Refining an antibody Fv against a NadR/Ttd14 AAA domain

The surface this antibody Fv is modelled to cover is a patchwork of helix, strand and loop, with hydrophobic, polar and charged side chains. It belongs to a NadR/Ttd14 AAA domain-containing protein from Chloroflexota. Every structure and binding effect here is computed, not measured.

The target sequence: MRVVLVGICGSGKTALARRLGRLGYEVRECGQEHSEVPHMWQVISRPDILIYLDASEPVVERRGQRHYVKRHVETQRRRLAHARAHCDLYIMTDDLTESEVLELALKFLSHYVPQKTLHLTDNP

The starting Fv: VH: QVQLVETGGGLVQPGGSLRLSCEASEINNGYGRMTWVRQAPGKGLEWVSLIGFVQDQDLSDSLKGRFTVSRDNSKNTMNLEMNSLRAGDTAVYYCARRDRSTPRVPAVWGQGTTVTVSS VL: AIQLTQSPSSLSASVGDRVTITCQATHDIYKTLNWYQQKPGKAPKLLIYDANKLHTGVPSRFSGSGFGTTFTFTISSLQPEDIATYFCHQNFALPHIFGPGTKVEIK

Predicted complex (target, then binder):
């Protein structure tokens, strides 16, 4: 079961990926926020589960981004629009600690019934 | 085996309110994202909202401010609260979600509940 | 937002005929185009997802093709039970949009 994380810079993708990996999940980050190919996450990463992490402009700025954040965030959100429409889990991280983000992800993953690879081969 | 059942439809006057509910029956108790879709008499299908497990949601721009979607995972239900109802809200309201065989595509649909807004 | 059109808006055909419906998108939606059947008074039923993948339990006379902005839905041999309205649907980006539908009738 492959878990893929997408989201804007400063949304906490790397921290969540590290913690899920320590728990034995097959987890990858996808740099969709840097790609003008809207569906890159789907073609390249081929996730069973897509998790979208988000943060507001003020929060991204406080997490170490400069005052140029508004234009960068808008550009990144545009590049992420397809992933946003397709994600299995969306987490707004503004008011959450890394542990709380992990707790939400684990709650979802423990109850989720993933698509099996065999389902994708039902059509010739 | 997965079934969705909508309830809460009825006749209401313009300006009134209704609360629709969608309950999942078993097996896959509403994990993943659920949707509301409506269909006015003789018209096509119109997407209303999408809501995920942690209340992560999107709502049609034209309905924001009047409709609210929510989810109670302990009851396997999704709710649509409709306020300031208008004649144009008259429709059959369906809930839908994916099944195990279709990645991110609504495949399981309820039978719908009818909302009629008339004076 | 992404818009979908369908052609024709309606058609009549004989049992056994090949029926073809076209869906056009205003934006490149990759393969993210689905087809639903709706019979009068019933909920929509998924037939085809991701342009060309047949949903479980759907008869093999139904097929789809396409990529990008132009998609085709085909019934290879029309049956009496295929009287319905057929909708294309995109879930590439929010808001998810349904096409206007194509009504299929038997002559």
């Amino acid at each position: 079961m492959r878990v893929v994380l997408v989201g804007i810079c400063g949304s906490g993708k790397t921290a969540l990926a590290r913690r899920l990996g320590r728990l034995g999940y097959e987890v990858r980050e996808c740099g969709q926020e840097h790609s003008e190919v809207p569906h890159m996450w789907q073609v390249i990463s081929r996730p069973d589960i897509l998790i979208y992490l988000d943060a507001s402009e003020p929060v991204v700025e406080r997490r170490g981004q400069r005052h140029y954040v508004k234009r960068h965030v808008e550009t990144q959100r545009r590049r992420l629009a397809h992933a946003r429409a397709h994600c299995d889990l969306y987490i707004m991280t503004d008011d959450l600690t890394e542990s709380e983000v992990l707790e939400l992800a684990l709650k979802f993953l423990s109850h989720y019934v993933p698509q099996k690879t065999l389902h994708l081969t039902d059509n010739p | 085996q997965v079934q969705l059942v909508e309830t809460g439809g009825g006749l209401v006057q313009p300006g009134g309110s209704l609360r629709l509910s969608c309950e999942a029956s078993e097996i896959n108790n509403g994990y993943g994202r659920m949707t509301w879709v409506r269909q006015a008499p003789g018209k096509g299908l119109e997407w209303v909202s999408l809501i995920g497990f942690v209340q992560d949601q999107d709502l049609s721009d034209s309905l924001k401010g009047r409709f609210t979607v929510s989810r109670d995972n302990s009851k396997n239900t999704m709710n649509l609260e409709m306020n300031s109802l208008r004649a144009g809200d008259t429709a059959v309201y369906y809930c839908a979600r994916r099944d195990r065989s279709t990645p991110r595509v609504p495949a399981v649909w309820g039978q719908g509940t009818t909302v009629t807004v008339s004076s | 937002a992404i818009q979908l059109t369908q052609s024709p808006s309606s058609l009549s055909a004989s049992v056994g005929d090949r029926v073809t419906i076209t869906c056009q998108a205003t934006h490149d939606i990759y393969k993210t185009l689905n087809w639903y059947q709706q019979k009068p008074g019933k909920a929509p039923k998924l037939l085809i997802y991701d342009a060309n993948k047949l949903h479980t339990g759907v008869p093999s006379r139904f097929s789809g093709s396409g990529f990008g902005t132009t998609f085709t839905f085909t019934i290879s041999s029309l049956q009496p039970e295929d009287i319905a309205t057929y909708f294309c649907h995109q879930n590439f980006a929010l808001p998810h949009i349904f096409g206007p539908g194509t009504k299929v009738e038997i002559k």

Numbering runs sequentially along each chain, not by an antibody scheme. Each mutant is compared with the parent sequence, the best design up to that point.

With heavy-chain D58A and P103E, is predicted binding tightened or loosened? Seemingly neither. These substitutions remove an acid from CDR-H2 and add one to CDR-H3, but neither design docks reliably enough to interpret. The parent sequence stays.

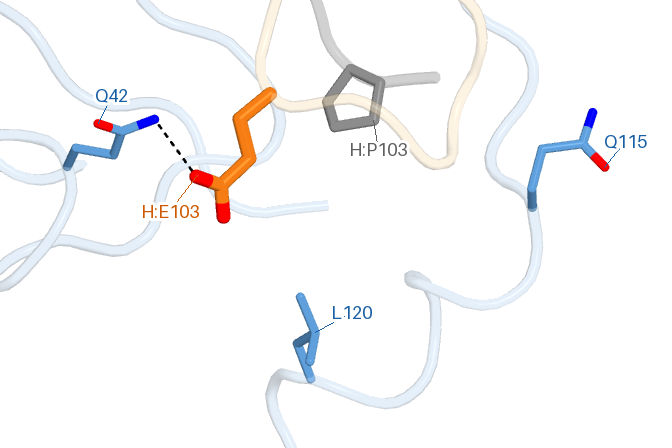
Heavy-chain P103E, with the old side chain gray, the new one orange, and target Gln42, Gln115 and Leu120 blue. Dashes in these pictures mark polar contacts in a single prediction; the discussion ignores those that don't recur across predictions.

Should we worry about pairing heavy-chain R104I with light-chain L54W? Yes, binding is predicted to worsen. CDR-H3 loses a positive charge and CDR-L2 gains a bulky ring. Without a dependable model of the complex, neither can be singled out, and both are dropped.

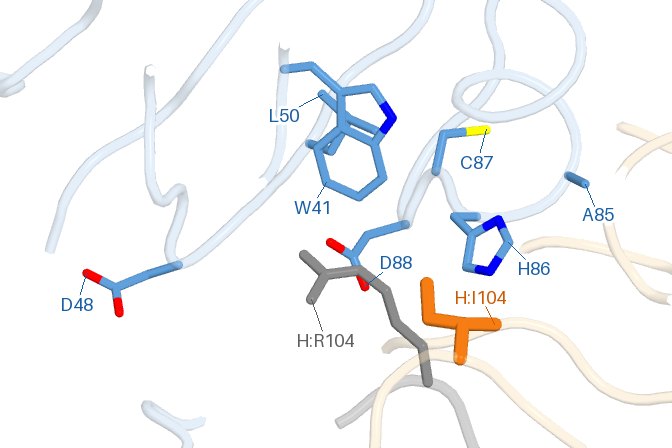
Heavy-chain R104I, with target residues including Trp41, Asp48, His86 and Asp88.

Weaker or stronger: the binder with heavy-chain R98Q? Weaker, by prediction, so the arginine stays. Its charge or reach may matter in CDR-H3, though the docking is too uncertain to show how.

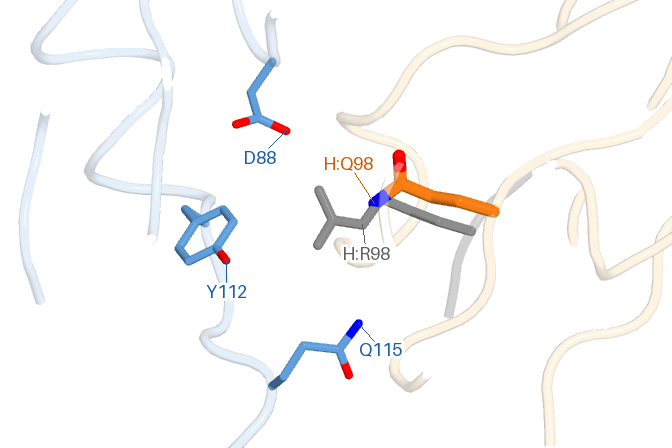
Heavy-chain R98Q, with target Asp88, Tyr112 and Gln115.

Is the interaction likely to be reinforced by heavy-chain D56Y and R104H? No, it is expected to be undermined. Rings replace charged side chains in CDR-H2 and CDR-H3, again with no trustworthy contacts to explain the result. Neither is kept.

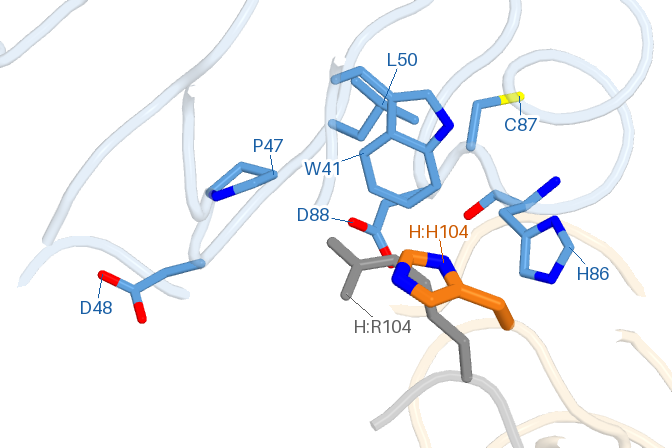
Heavy-chain R104H, with target residues including Trp41, Asp48, His86 and Asp88.

Do heavy-chain Q55N and P103G make this a better binder? Yes, by prediction, and both enter the parent sequence. The Fv now settles on the target, although neither new residue touches it consistently. Shortening a CDR-H2 amide, or freeing CDR-H3 from a rigid proline, may help neighbouring residues find their places.

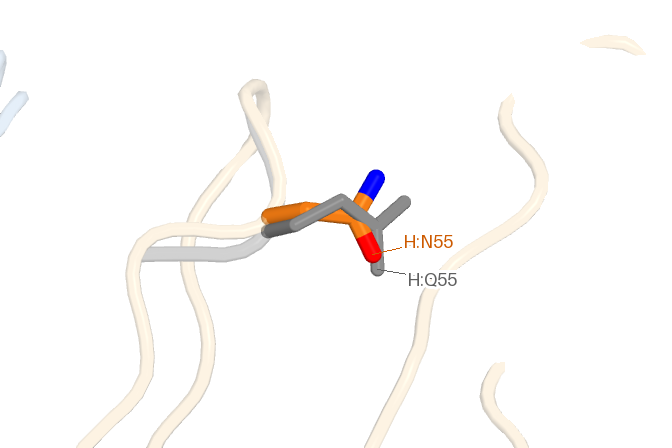
Heavy-chain Q55N, with no target residue near enough to draw.

With heavy-chain R100N, is modelled binding tightened or loosened? Tightened, by the look of it, so the substitution stays. The CDR-H3 arginine only grazes target Asp48, Ile49, Tyr112 and Val113, whereas asparagine hydrogen-bonds to target Asp88. Heavy-chain Arg98 also gains a hydrogen bond to the backbone of target Ala85 and rests against target His86. A compact amide seems to fit here better than another long cation.

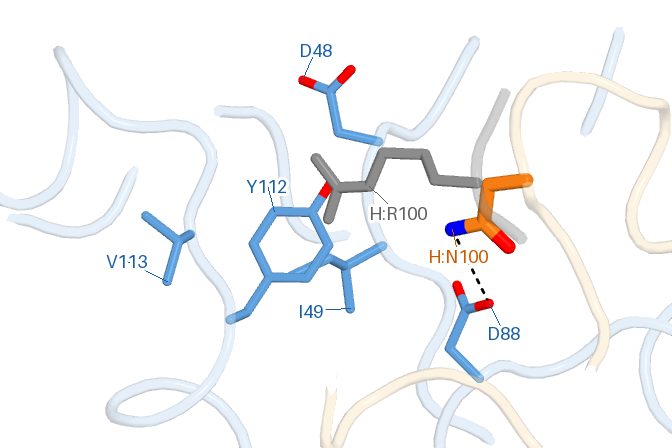
Heavy-chain R100N, with target Asp48, Ile49, Asp88, Tyr112 and Val113.

Is heavy-chain D56E any cause for concern? Yes, predicted binding falls, and aspartate is retained. Both acids lie against target Tyr90, but only aspartate hydrogen-bonds to its backbone, suggesting that glutamate is too long for this CDR-H2 position. Heavy-chain Arg98 also stops packing against target His86, while heavy-chain Arg33 gains a hydrogen bond to the backbone of target Arg84.

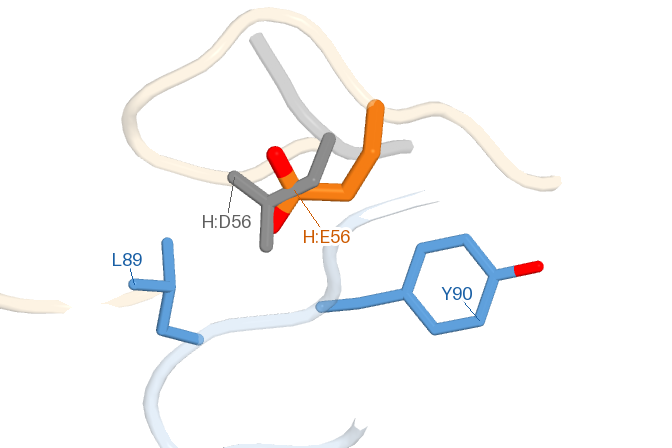
Heavy-chain D56E, with target Leu89 and Tyr90.

Weaker or stronger: the binder with heavy-chain Y31T? Stronger, as computed, and threonine is carried forward. The CDR-H1 tyrosine lies against target His111, Tyr112 and Val113 and hydrogen-bonds to the backbone of that histidine. Threonine gives up the bond and nestles against target Phe108, His111 and Tyr112. This aromatic patch may accommodate a small branched residue more easily than another ring.

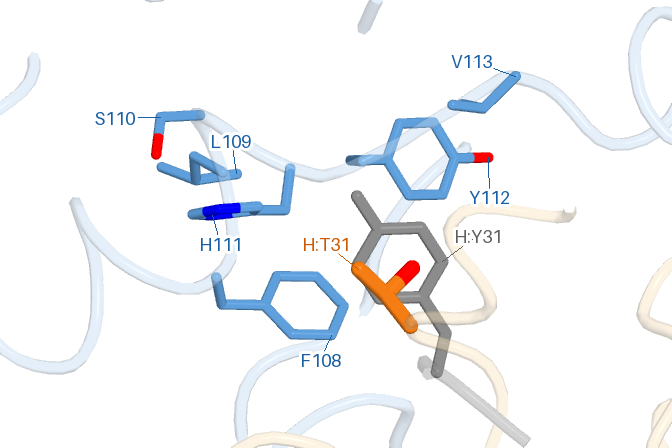
Heavy-chain Y31T, with target residues Phe108 through Val113.

Is the interaction likely to be reinforced by heavy-chain S101D with light-chain H96L? Yes, that is the prediction, and both are adopted. In CDR-H3, serine only brushes target Gln115 and His119, while aspartate meets target Lys116, a plausible charge match, and hydrogen-bonds to the backbone of target Thr117. The CDR-L3 residue skims target Ala85 either way.

Heavy-chain Asn29 and Arg97 gain hydrogen bonds to target Gln115. Meanwhile, heavy-chain Arg98 loses its packing against target His86 and its salt bridge to target Asp88, and light-chain Leu94 draws away from target Ala85. The contacts hint at the aspartate, but the two substitutions' effects cannot be separated.

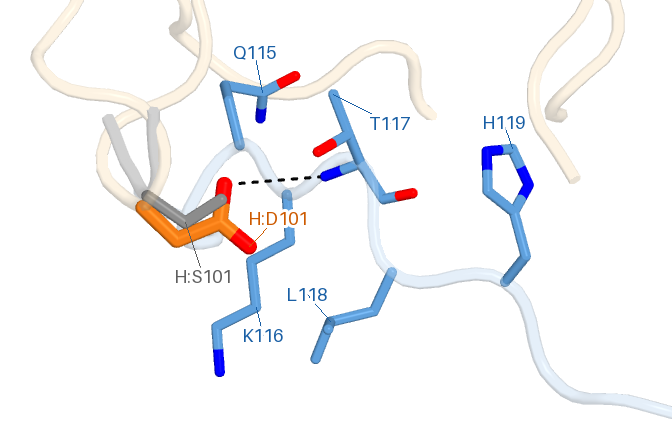
Heavy-chain S101D, with target residues Gln115 through His119.

With heavy-chain D99R and light-chain Y30I, is predicted binding tightened or loosened? Tightened, it appears, and this mutant becomes the parent sequence. The CDR-H3 aspartate contacts target Gln115 and Lys116 and hydrogen-bonds to the backbone of target Thr117, whereas arginine just reaches that glutamine. In CDR-L1, isoleucine preserves tyrosine's packing against target His39 but not its hydrogen bond.

Since both positions lose contacts, the benefit may lie elsewhere. Heavy-chain Asn29 and Arg97 release target Gln115, but heavy-chain Arg98 recovers its packing and salt bridge, and heavy-chain Arg104 settles against target Trp41.

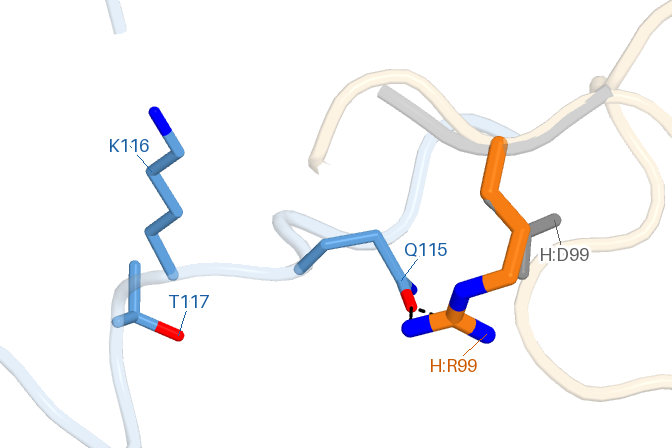
Heavy-chain D99R, with target Gln115, Lys116 and Thr117.

Does combining heavy-chain R33P with light-chain L94W make a better binder? No, the prediction is for a far worse one, and both are discarded. The CDR-H1 arginine, despite sitting near positively charged target Arg84, hydrogen-bonds to the backbone of target Cys87 and leans on target Asp88. The CDR-L3 leucine rests against target Arg84. The mutant docks differently, with proline against target His86 and tryptophan against target His82 and His86. Proline's inability to donate a hydrogen bond, tryptophan's bulk, or both could be responsible.

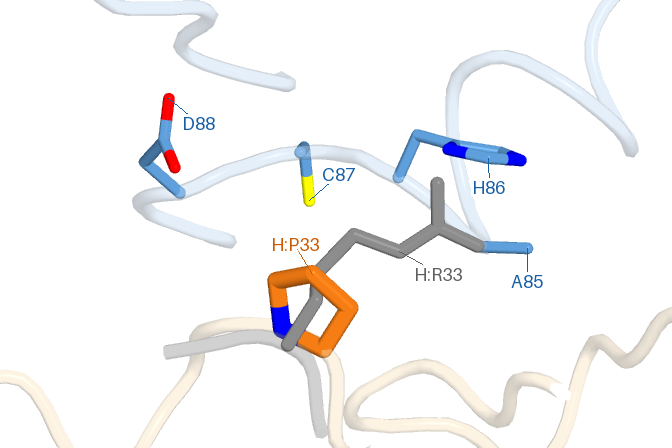
Heavy-chain R33P, with the old binder laid onto the new pose beside target Ala85, His86, Cys87 and Asp88.

Need we worry about heavy-chain D58W? Yes, binding is expected to suffer, so the parent sequence stands. The CDR-H2 aspartate forms a salt bridge with target Arg84, which tryptophan hardly reaches, and heavy-chain Arg98 loses its bridge to target Asp88. New packing by heavy-chain Asp101 and light-chain Leu94 apparently cannot compensate. The earlier D58A mutant shows no such cost, but it carries a second substitution and lacks a settled docking.

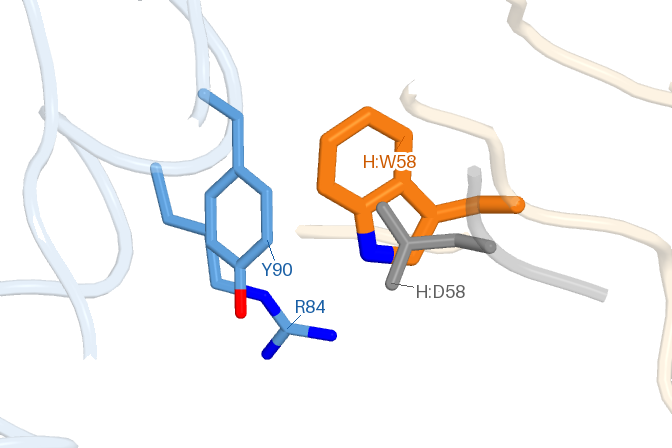
Heavy-chain D58W, with target Arg84 and Tyr90.

Weaker or stronger: the binder with light-chain T32D and F92V? Weaker, as modelled, and neither is kept. The CDR-L1 aspartate turns a glancing contact into a hydrogen bond with target His82. In CDR-L3, however, phenylalanine packs against target Pro38 and His82, while valine only skims the surface. Light-chain Asn91 also loses a hydrogen bond to target His86, heavy-chain Arg98 its salt bridge, and heavy-chain Arg104 its packing against target Trp41. One new bond probably cannot repay these losses.

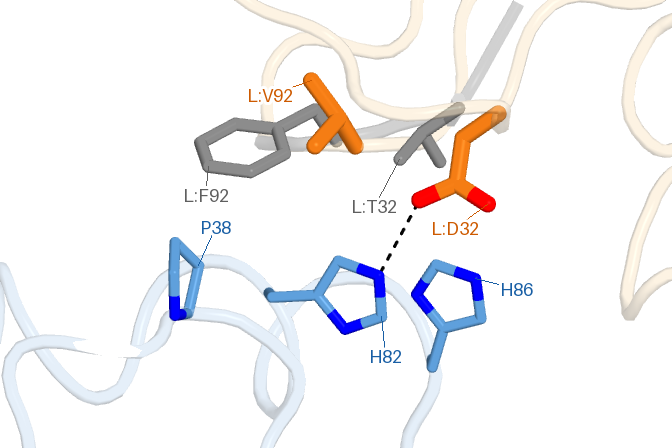
Light-chain F92V and T32D, with target Pro38, His82 and His86.

Is the interaction likely to be reinforced by heavy-chain D56E in the current parent sequence? No, it is predicted to weaken, and aspartate stays. Glutamate again misses the hydrogen bond to the backbone of target Tyr90. Heavy-chain Arg33 and Asn100 gain hydrogen bonds, but heavy-chain Arg98 loses its salt bridge and heavy-chain Arg104 lifts off target Trp41. The repeated result suggests that length matters here even when charge is unchanged.

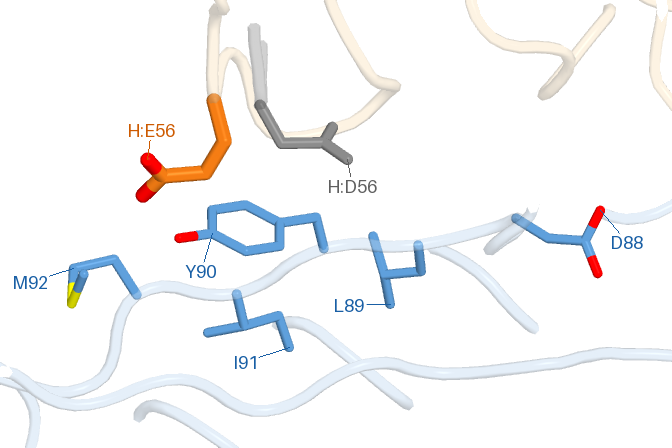
Heavy-chain D56E, with target residues Asp88 through Met92.

The best design carries heavy-chain Y31T, Q55N, D99R, R100N, S101D and P103G with light-chain Y30I and H96L. It is predicted to bind far better than the start, through a confidently modelled interface.

Its sequence: VH: QVQLVETGGGLVQPGGSLRLSCEASEINNGTGRMTWVRQAPGKGLEWVSLIGFVNDQDLSDSLKGRFTVSRDNSKNTMNLEMNSLRAGDTAVYYCARRRNDTGRVPAVWGQGTTVTVSS VL: AIQLTQSPSSLSASVGDRVTITCQATHDIIKTLNWYQQKPGKAPKLLIYDANKLHTGVPSRFSGSGFGTTFTFTISSLQPEDIATYFCHQNFALPLIFGPGTKVEIK

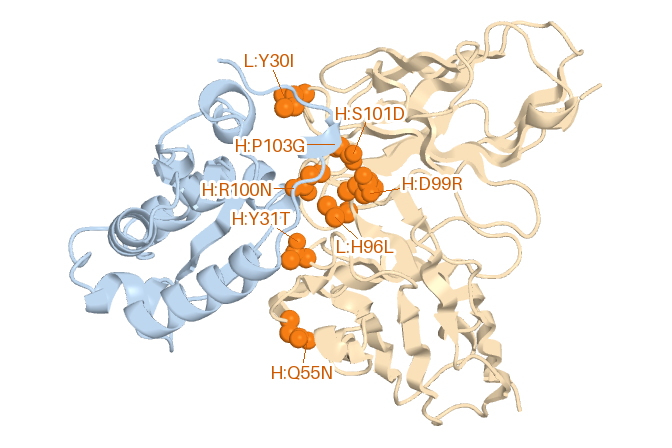
The whole final complex, with the target pale blue, the binder pale orange, and side chains that differ from the start as orange spheres.

The predictions favor a polar core around target Ala85 through Asp88. Heavy-chain Arg98 and Arg104 supply salt bridges and bonds to the target backbone, supported by hydrogen bonds from heavy-chain Arg33 and Asn100 and light-chain Asn91. In CDR-H2 they favor short acids, with heavy-chain Asp56 at the backbone of target Tyr90 and heavy-chain Asp58 opposite target Arg84.

Around that core, they favor close packing. A small residue at heavy-chain position 31, with hydrophobic heavy-chain Phe53 and Val54, covers the target helix from Leu104 to His111, while light-chain Ile30, Phe92 and Leu94 cover target Pro38, His39, His82 and Arg84. They disfavor lengthening heavy-chain Asp56, putting a bulky ring in place of heavy-chain Asp58, or neutralizing heavy-chain Arg98. Paired substitutions also caution, less decisively, against replacing heavy-chain Arg33 or Arg104, shrinking light-chain Phe92, or enlarging light-chain Leu94.